# Editing a minibinder against a DUF2262 protein

The target, a DUF2262 domain-containing protein from Planctomycetia: MGGSKVNTKFDGIHWDEHFQTFVADRNFNGQTVGFTFDTNQIRSDELLASLTPTANRIWMTHNSWFKKFRDFVAADRLSQFRTLLSQEDPPQTITAKQIRDSLICPYMITIRPLDDSDTVRIDFNGGGHDWGGSDTRLSDYHVEASATIEDGFDDATIYTY

The starting 63-residue binder: MEPKYVTAYKRNGEWVVEPNEDVKDYSLIVDELIELIKETDDPELKDALKRALALAMHKARKQ

Modelled complex:
Amino acid sequence: MGGSKVNTKFDGIHWDEHFQTFVADRNFNGQTVGFTFDTNQIRSDELLASLTPTANRIWMTHNSWFKKFRDFVAADRLSQFRTLLSQEDPPQTITAKQIRDSLICPYMITIRPLDDSDTVRIDFNGGGHDWGGSDTRLSDYHVEASATIEDGFDDATIYTY
Amino acid sequence: MEPKYVTAYKRNGEWVVEPNEDVKDYSLIVDELIELIKETDDPELKDALKRALALAMHKARKQ
Repeated sequence: MGGSKVNTKFDGIHWDEHFQTFVADRNFNGQTVGFTFDTNQIRSDELLASLTPTANRIWMTHNSWFKKFRDFVAADRLSQFRTLLSQEDPPQTITAKQIRDSLICPYMITIRPLDDSDTVRIDFNGGGHDWGGSDTRLSDYHVEASATIEDGFDDATIYTY
Repeated sequence: MEPKYVTAYKRNGEWVVEPNEDVKDYSLIVDELIELIKETDDPELKDALKRALALAMHKARKQ
């Protein structure tokens, strides 16, 4: 196994008839991280096979990818988070560290093709976790950050629950 | 709670969250998932609902 690259299957993928997508689960420190493989609602092993190498790379290096996720979102969205929290009753504030601490891992990662063929896009979805409930400031927010393997993250969006 | 558009149940000790078979409008599923997330105190169920919400939001954007 040493220095050879094996195209390792991403185990546990199945077709979800209700969402019309391929899905698999992974566990990170007791939390489920869902993987979704977007084949444009087509149940095709060939289309799936084009996405699984990317998912395997992300999972094999997930500590690095999770750090990229939280660092990017905290840097890119700090100002928007502060604006949103300042509008709450009572008004709240937040630091970049507190954002990073609430995004330790995503709860879902989506792998999808780009129209220009060989590149896949990766979406991380995360939010404030109620990990024993000590800081719930971000629990009403859902974050989606997008990346490619080559360039890392370049976009993040905040959604309100 | 008695949801109209989404079913949540345990399978092998893990929460499964699915849109109901007869529901075609993912916007309705999104709205109900948001309500369920706000009402749920169980952190494992809340996490499963959030994963379903991300899928439903993706579908709603494409419909």

The binder's second helix lies across target strands bearing Y107, M108 and Y159. Nearby target loops supply the aromatic F19 and Y161 and the acidic D38 and D130.

All structures and binding changes here come from a prediction model, not from experiments. Each trial is compared with the reference, the best design up to that point.

## Trial 1: M57F

Binder M57, in the second helix, rests against target Y159. With phenylalanine here, predicted affinity falls. The ring adds target H142, but binder I37 and K50 lose contact with target Y161, suggesting that its bulk shifts the fit. M57 stays.

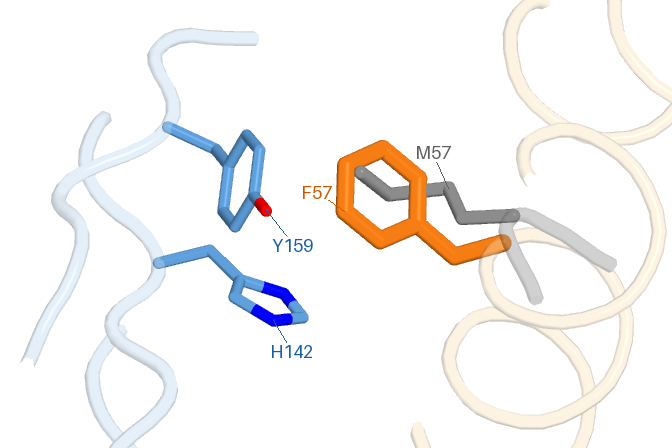
M57F beside target H142 and Y159, with the old side chain gray, the new one orange and target residues blue. Dashes in these pictures mark polar contacts in a single prediction; only those that persist from model to model count as bonds in the text.

## Trial 2: L53E

Binder L53, a turn earlier, touches target Y161 and is exchanged for glutamate. Computed binding goes up sharply, and this becomes the reference. E53 only grazes target H142, and binder Y26 loses a hydrogen bond to the backbone of target H18, so the contacts do not explain the gain.

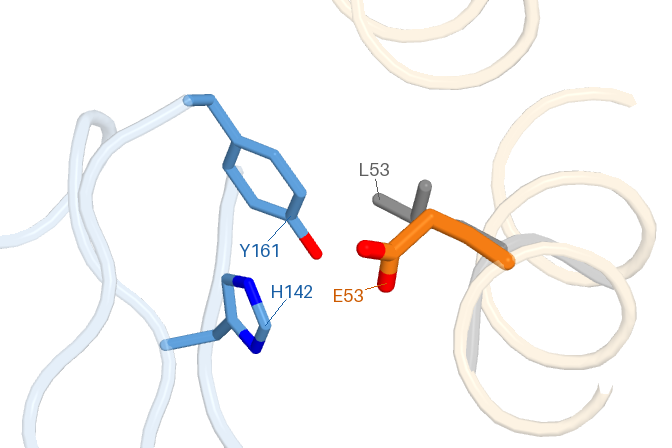
L53E with target H142 and Y161.

## Trial 3: P19M

In the binder's second strand, P19 sits against target H18 and F19. Predicted affinity falls steeply with methionine, so proline stays. The variant cannot be placed reliably on the target; perhaps proline's compact, rigid ring helps seat the strand.

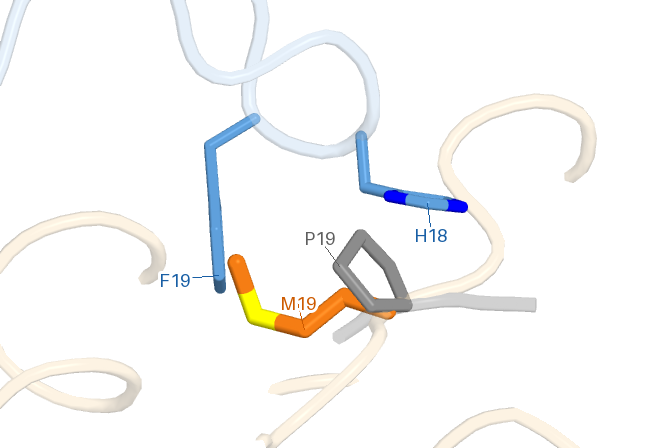
P19M laid onto the earlier design's pose, near target H18 and F19.

## Trial 4: D47E + K59L

In the binder's second helix, D47 has no steady partner, while K59 touches target F19 and hydrogen-bonds to the backbone of F19 and Q20. Predicted affinity rises, and both edits carry forward.

L59 nestles against target F19 and Q41, and hydrogen bonds form from binder Y26 and K62 to target Q41 and N40, respectively. E47 lands near the like-charged target D130. Leucine plausibly suits its aromatic neighbor, but the edits' contributions cannot be separated.

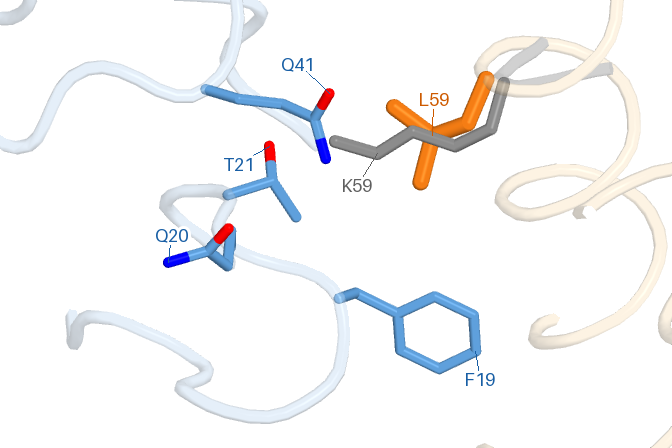
K59L among target F19, Q20, T21 and Q41.

## Trial 5: H58F

Binder H58, late in the second helix, hydrogen-bonds to target D38 and lies against D38 and T110. Phenylalanine sends computed binding down and is dropped. It keeps the packing but cannot make the hydrogen bond, which suggests that this acid needs a polar partner.

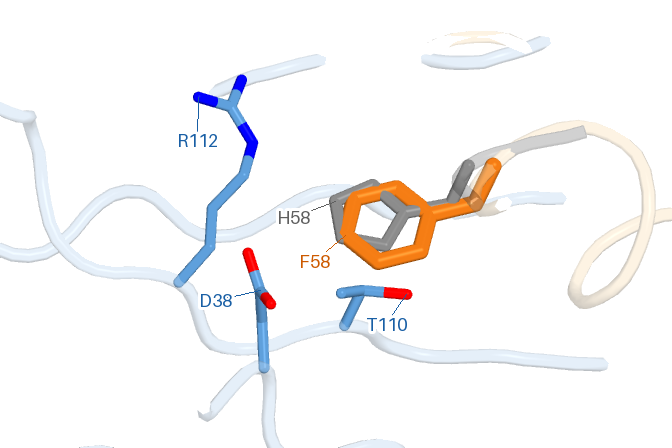
H58F facing target D38, T110 and R112.

## Trial 6: E53F

Binder E53, which just brushes target H142, becomes phenylalanine. Predicted affinity rises, giving a new reference with E47, F53 and L59.

The ring meets target H142 and Y161. Binder K46 also gains a salt bridge to target D130, and binder K50 moves its hydrogen bonding from the target backbone at G127 to G128 and S139. A flat ring probably suits these aromatic neighbors, though hydrophobicity alone cannot be the reason, since glutamate outdoes leucine here.

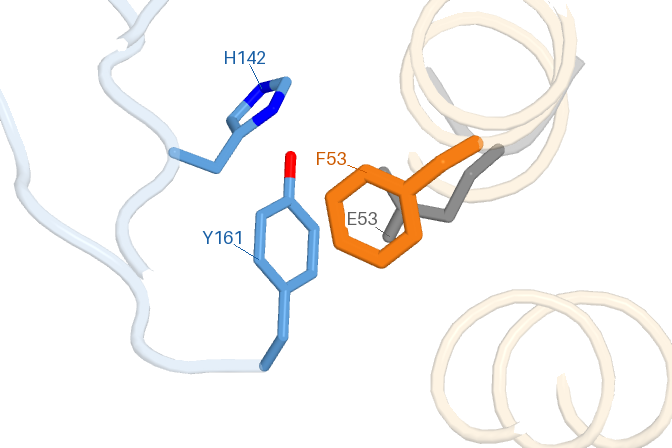
E53F next to target H142 and Y161.

## Trial 7: R51N + L55S

Midway along the binder's second helix, R51 lies on target T32 and Y107, and L55 on target F19, T21 and T36. Computed binding goes down sharply, and the pair is discarded. N51 only skims the target, while S55 retains just F19. Shorter, polar side chains probably leave this surface poorly covered, though either edit could dominate.

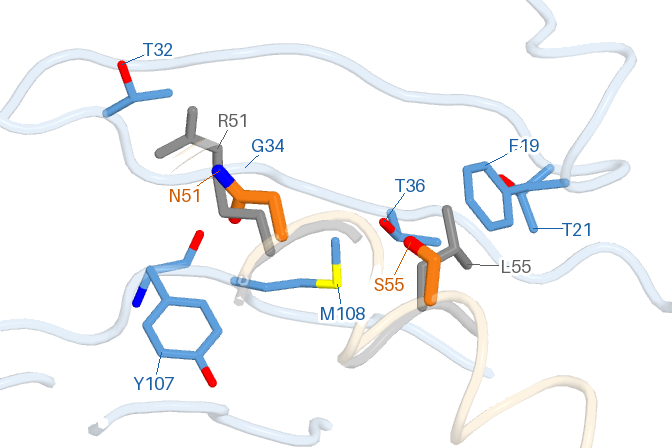
R51N + L55S with target residues including F19, T21, T32, T36 and Y107.

## Trial 8: R11V + N20A

Binder R11, in the first strand, and N20, in a loop, make no lasting target contact. Predicted affinity is essentially unchanged, and the reference stands. Neither replacement engages the target, which probably explains why.

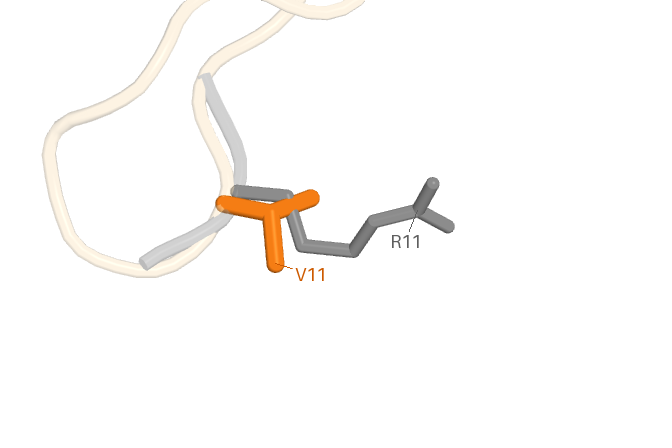
R11V, with no target residue close enough to draw.

## Trial 9: K38I + E47R

K38, in the binder's first helix, touches target Y161. Binder E47 now contacts target Y107 and hydrogen-bonds to H129. With both replaced, predicted affinity falls, so neither edit is kept.

I38 still touches Y161, and R47 makes a salt bridge to target D130 and hydrogen bonds to target Q31 and nearby backbone. However, binder K46 loses its own bridge to D130, and binder K50 its bond to target G128. The arginine may compete with existing interactions, though K38I could also contribute.

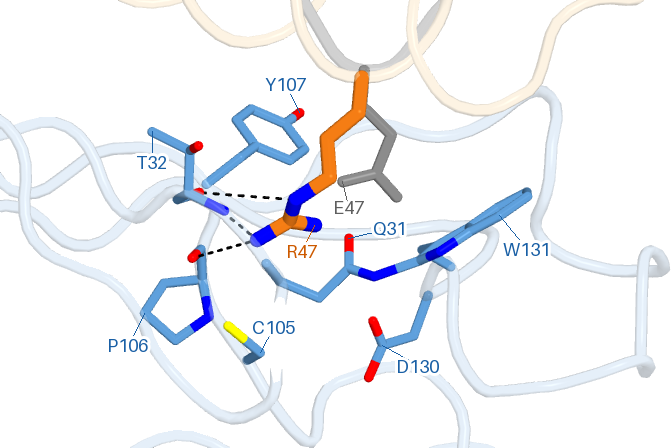
E47R with target residues including Q31, T32, P106, Y107 and D130.

## Trial 10: L55V

Binder L55, against target F19, T21 and T36, is shortened to valine. Computed binding holds about steady, and leucine stays. V55 touches target F19 and M108, while binder A52 closes in on F19. Given the result for the pair containing serine, nonpolar character may matter more here than exact size.

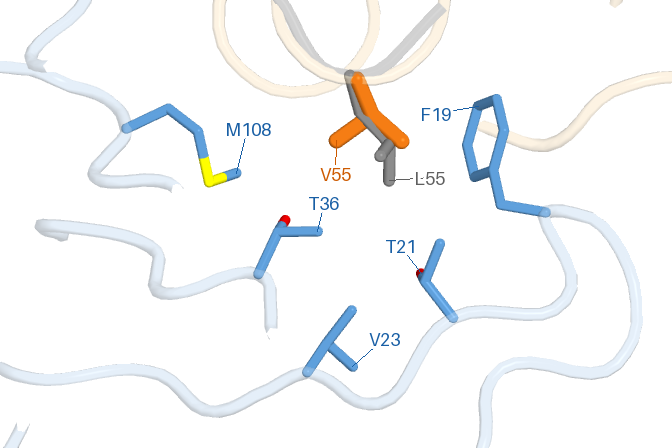
L55V among target F19, T21, V23, T36 and M108.

## Trial 11: R61K

Near the binder's C-terminus, R61 forms a salt bridge with target E144 and a hydrogen bond with target Y159. Lysine leaves predicted affinity about level and is not adopted. It makes both interactions too, so either long, positive side chain seems to serve.

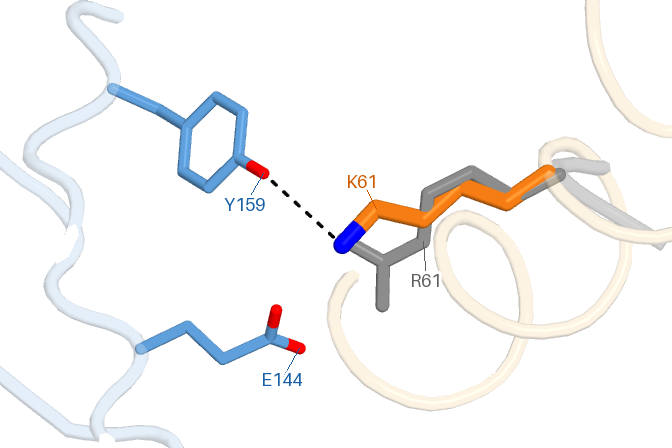
R61K beside target E144 and Y159.

## Trial 12: N20A

Binder loop residue N20, which lacks a steady target partner, now changes alone. Computed binding hardly moves, and the reference stands. Alanine finds no partner either, consistent with a position outside the interface.

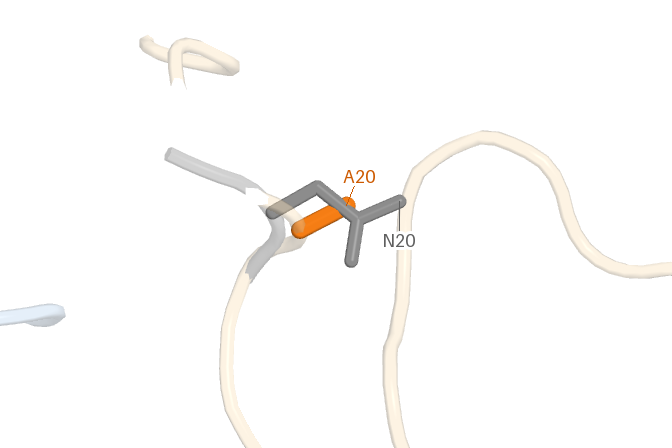
N20A, with no target residue near enough to show.

## Trial 13: A52T

Binder A52, in the second helix, makes glancing contact with target F19. With threonine, predicted affinity stays much the same, so alanine remains. Binder T52 and Y26 both settle against F19, but binder K62 loses packing with target N40, possibly offsetting the gain.

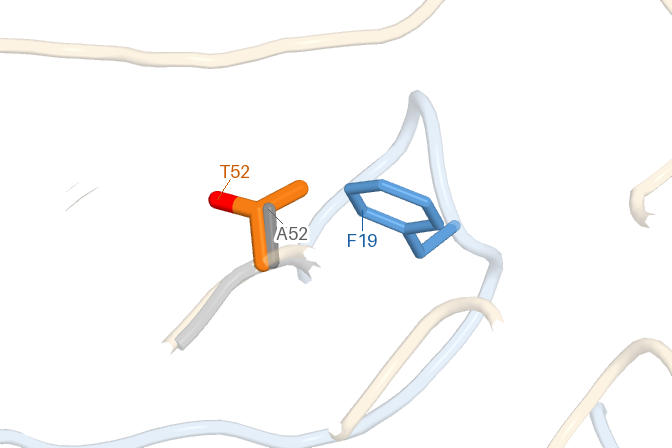
A52T next to target F19.

## Trial 14: A52V

The same binder alanine at the edge of target F19 becomes valine. Computed binding is again about level, and the edit is set aside. The contacts shift as they do with threonine, suggesting that extra bulk here adds little, whether polar or not.

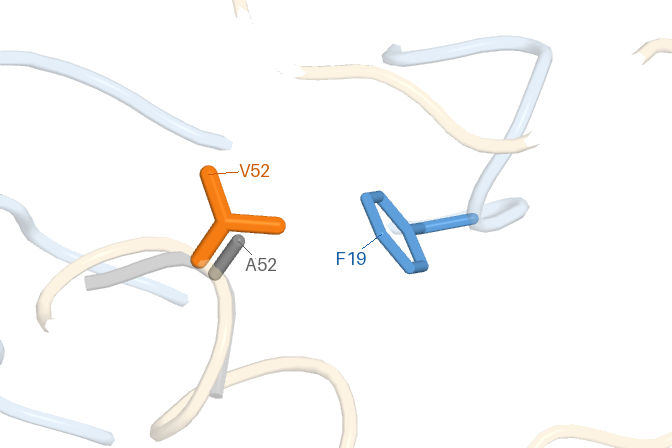
A52V next to target F19.

## Trial 15: K46L + R61V

Toward opposite ends of the binder's second helix, K46 and R61 form salt bridges with target D130 and E144, respectively. Predicted affinity falls a long way, and both edits are rejected. Neither nonpolar replacement holds a target contact, and binder E47 loses target H129. The charge pairs probably anchor the helix, though this trial cannot say which matters more.

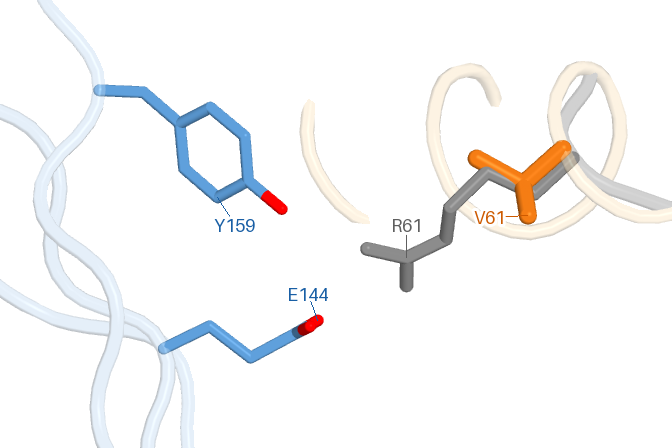
R61V with target E144 and Y159.

## Trial 16: K46R

Binder K46, paired with target D130, becomes arginine. Computed binding shows no clear change, so lysine stays. R46 keeps that salt bridge and adds another to target D140. Preserving the positive charge appears sufficient, with no evident reward for the extra bridge.

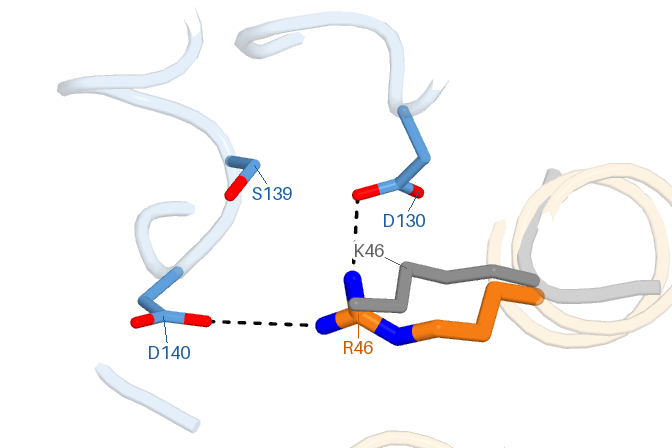
K46R near target D130, S139 and D140.

## Trial 17: M57I

In the current reference, binder M57 touches target H142 and Y159. Isoleucine leaves predicted affinity roughly where it is and is not carried forward. It keeps only Y159, while binder K50 gains a salt bridge to target D130. Alongside M57F, tested in an earlier design, this hints that aliphatic side chains fit more easily than a ring.

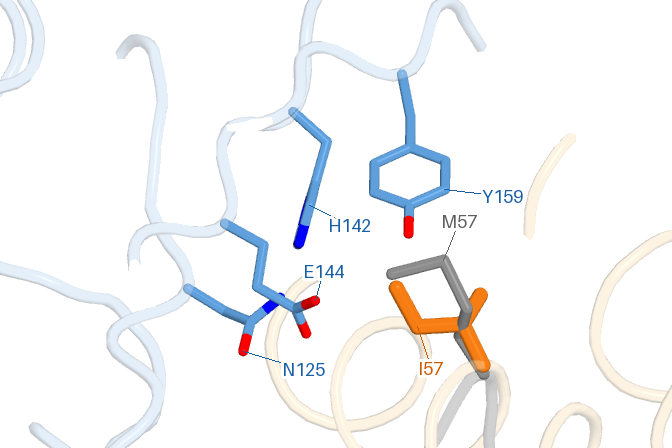
M57I among target N125, H142, E144 and Y159.

## Trial 18: K50Y

Binder K50, in the second helix, lies against target Y107 and Y161 and hydrogen-bonds to Y107 and the target backbone at G128 and S139. With tyrosine, computed binding goes down steeply, so lysine stays.

The ring touches target Y107, H129 and Y161 but makes none of those hydrogen bonds, and binder K46 loses its bridge to target D130. Lysine's slender chain and charged tip probably fit this loop in a way that a ring cannot.

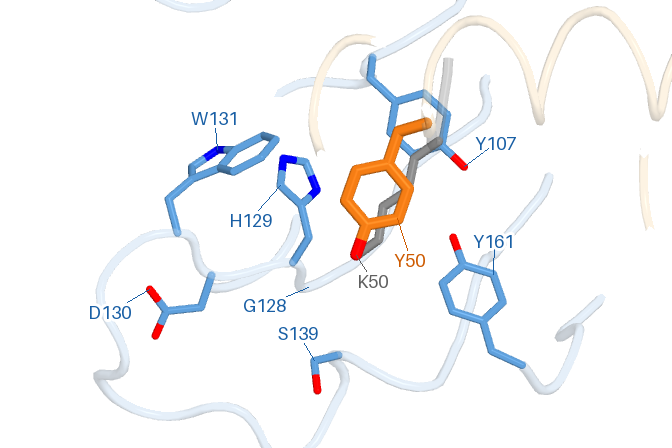
K50Y with target residues including Y107, G128, H129, S139 and Y161.

## The final design: D47E + L53F + K59L

The best design is the one from trial 6: MEPKYVTAYKRNGEWVVEPNEDVKDYSLIVDELIELIKETDDPELKEALKRAFALAMHLARKQ

Its predicted affinity is far above that of the starting binder, and its interface is modelled with confidence.

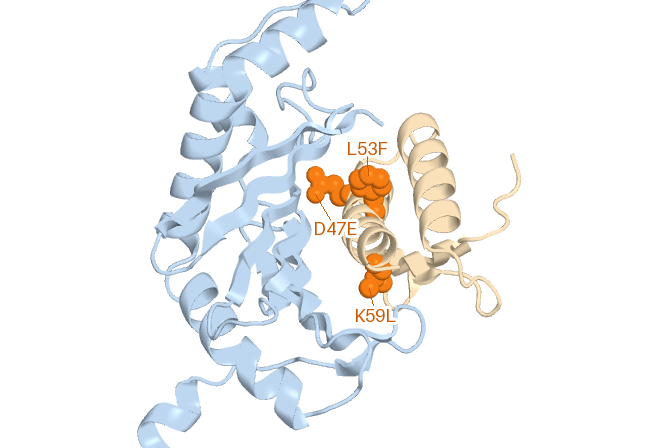
The final complex, with the target pale blue, the binder pale orange and the side chains from D47E + L53F + K59L as orange spheres.

## What this target wants

The predictions favor a helix with a well-packed middle. Of the residues tried at binder position 53, phenylalanine does best, against target H142 and Y161. Position 57 accepts methionine or isoleucine. Around target F19, the favored binder has proline at 19, leucine or valine at 55, and leucine at 59, although that last choice is tested only together with E47.

They also favor polar partners along the helix: lysine or arginine at binder positions 46 and 61 for target D130 and E144, lysine at 50 for the target's loop backbone, and histidine at 58 for target D38.

The models argue against phenylalanine at binder position 57 or 58, tyrosine at 50 and methionine at 19, as well as the pairs R51N + L55S, K38I + E47R and K46L + R61V. The edits tried at 11, 20 and 52 make little difference, and added contacts alone do not ensure higher predicted affinity.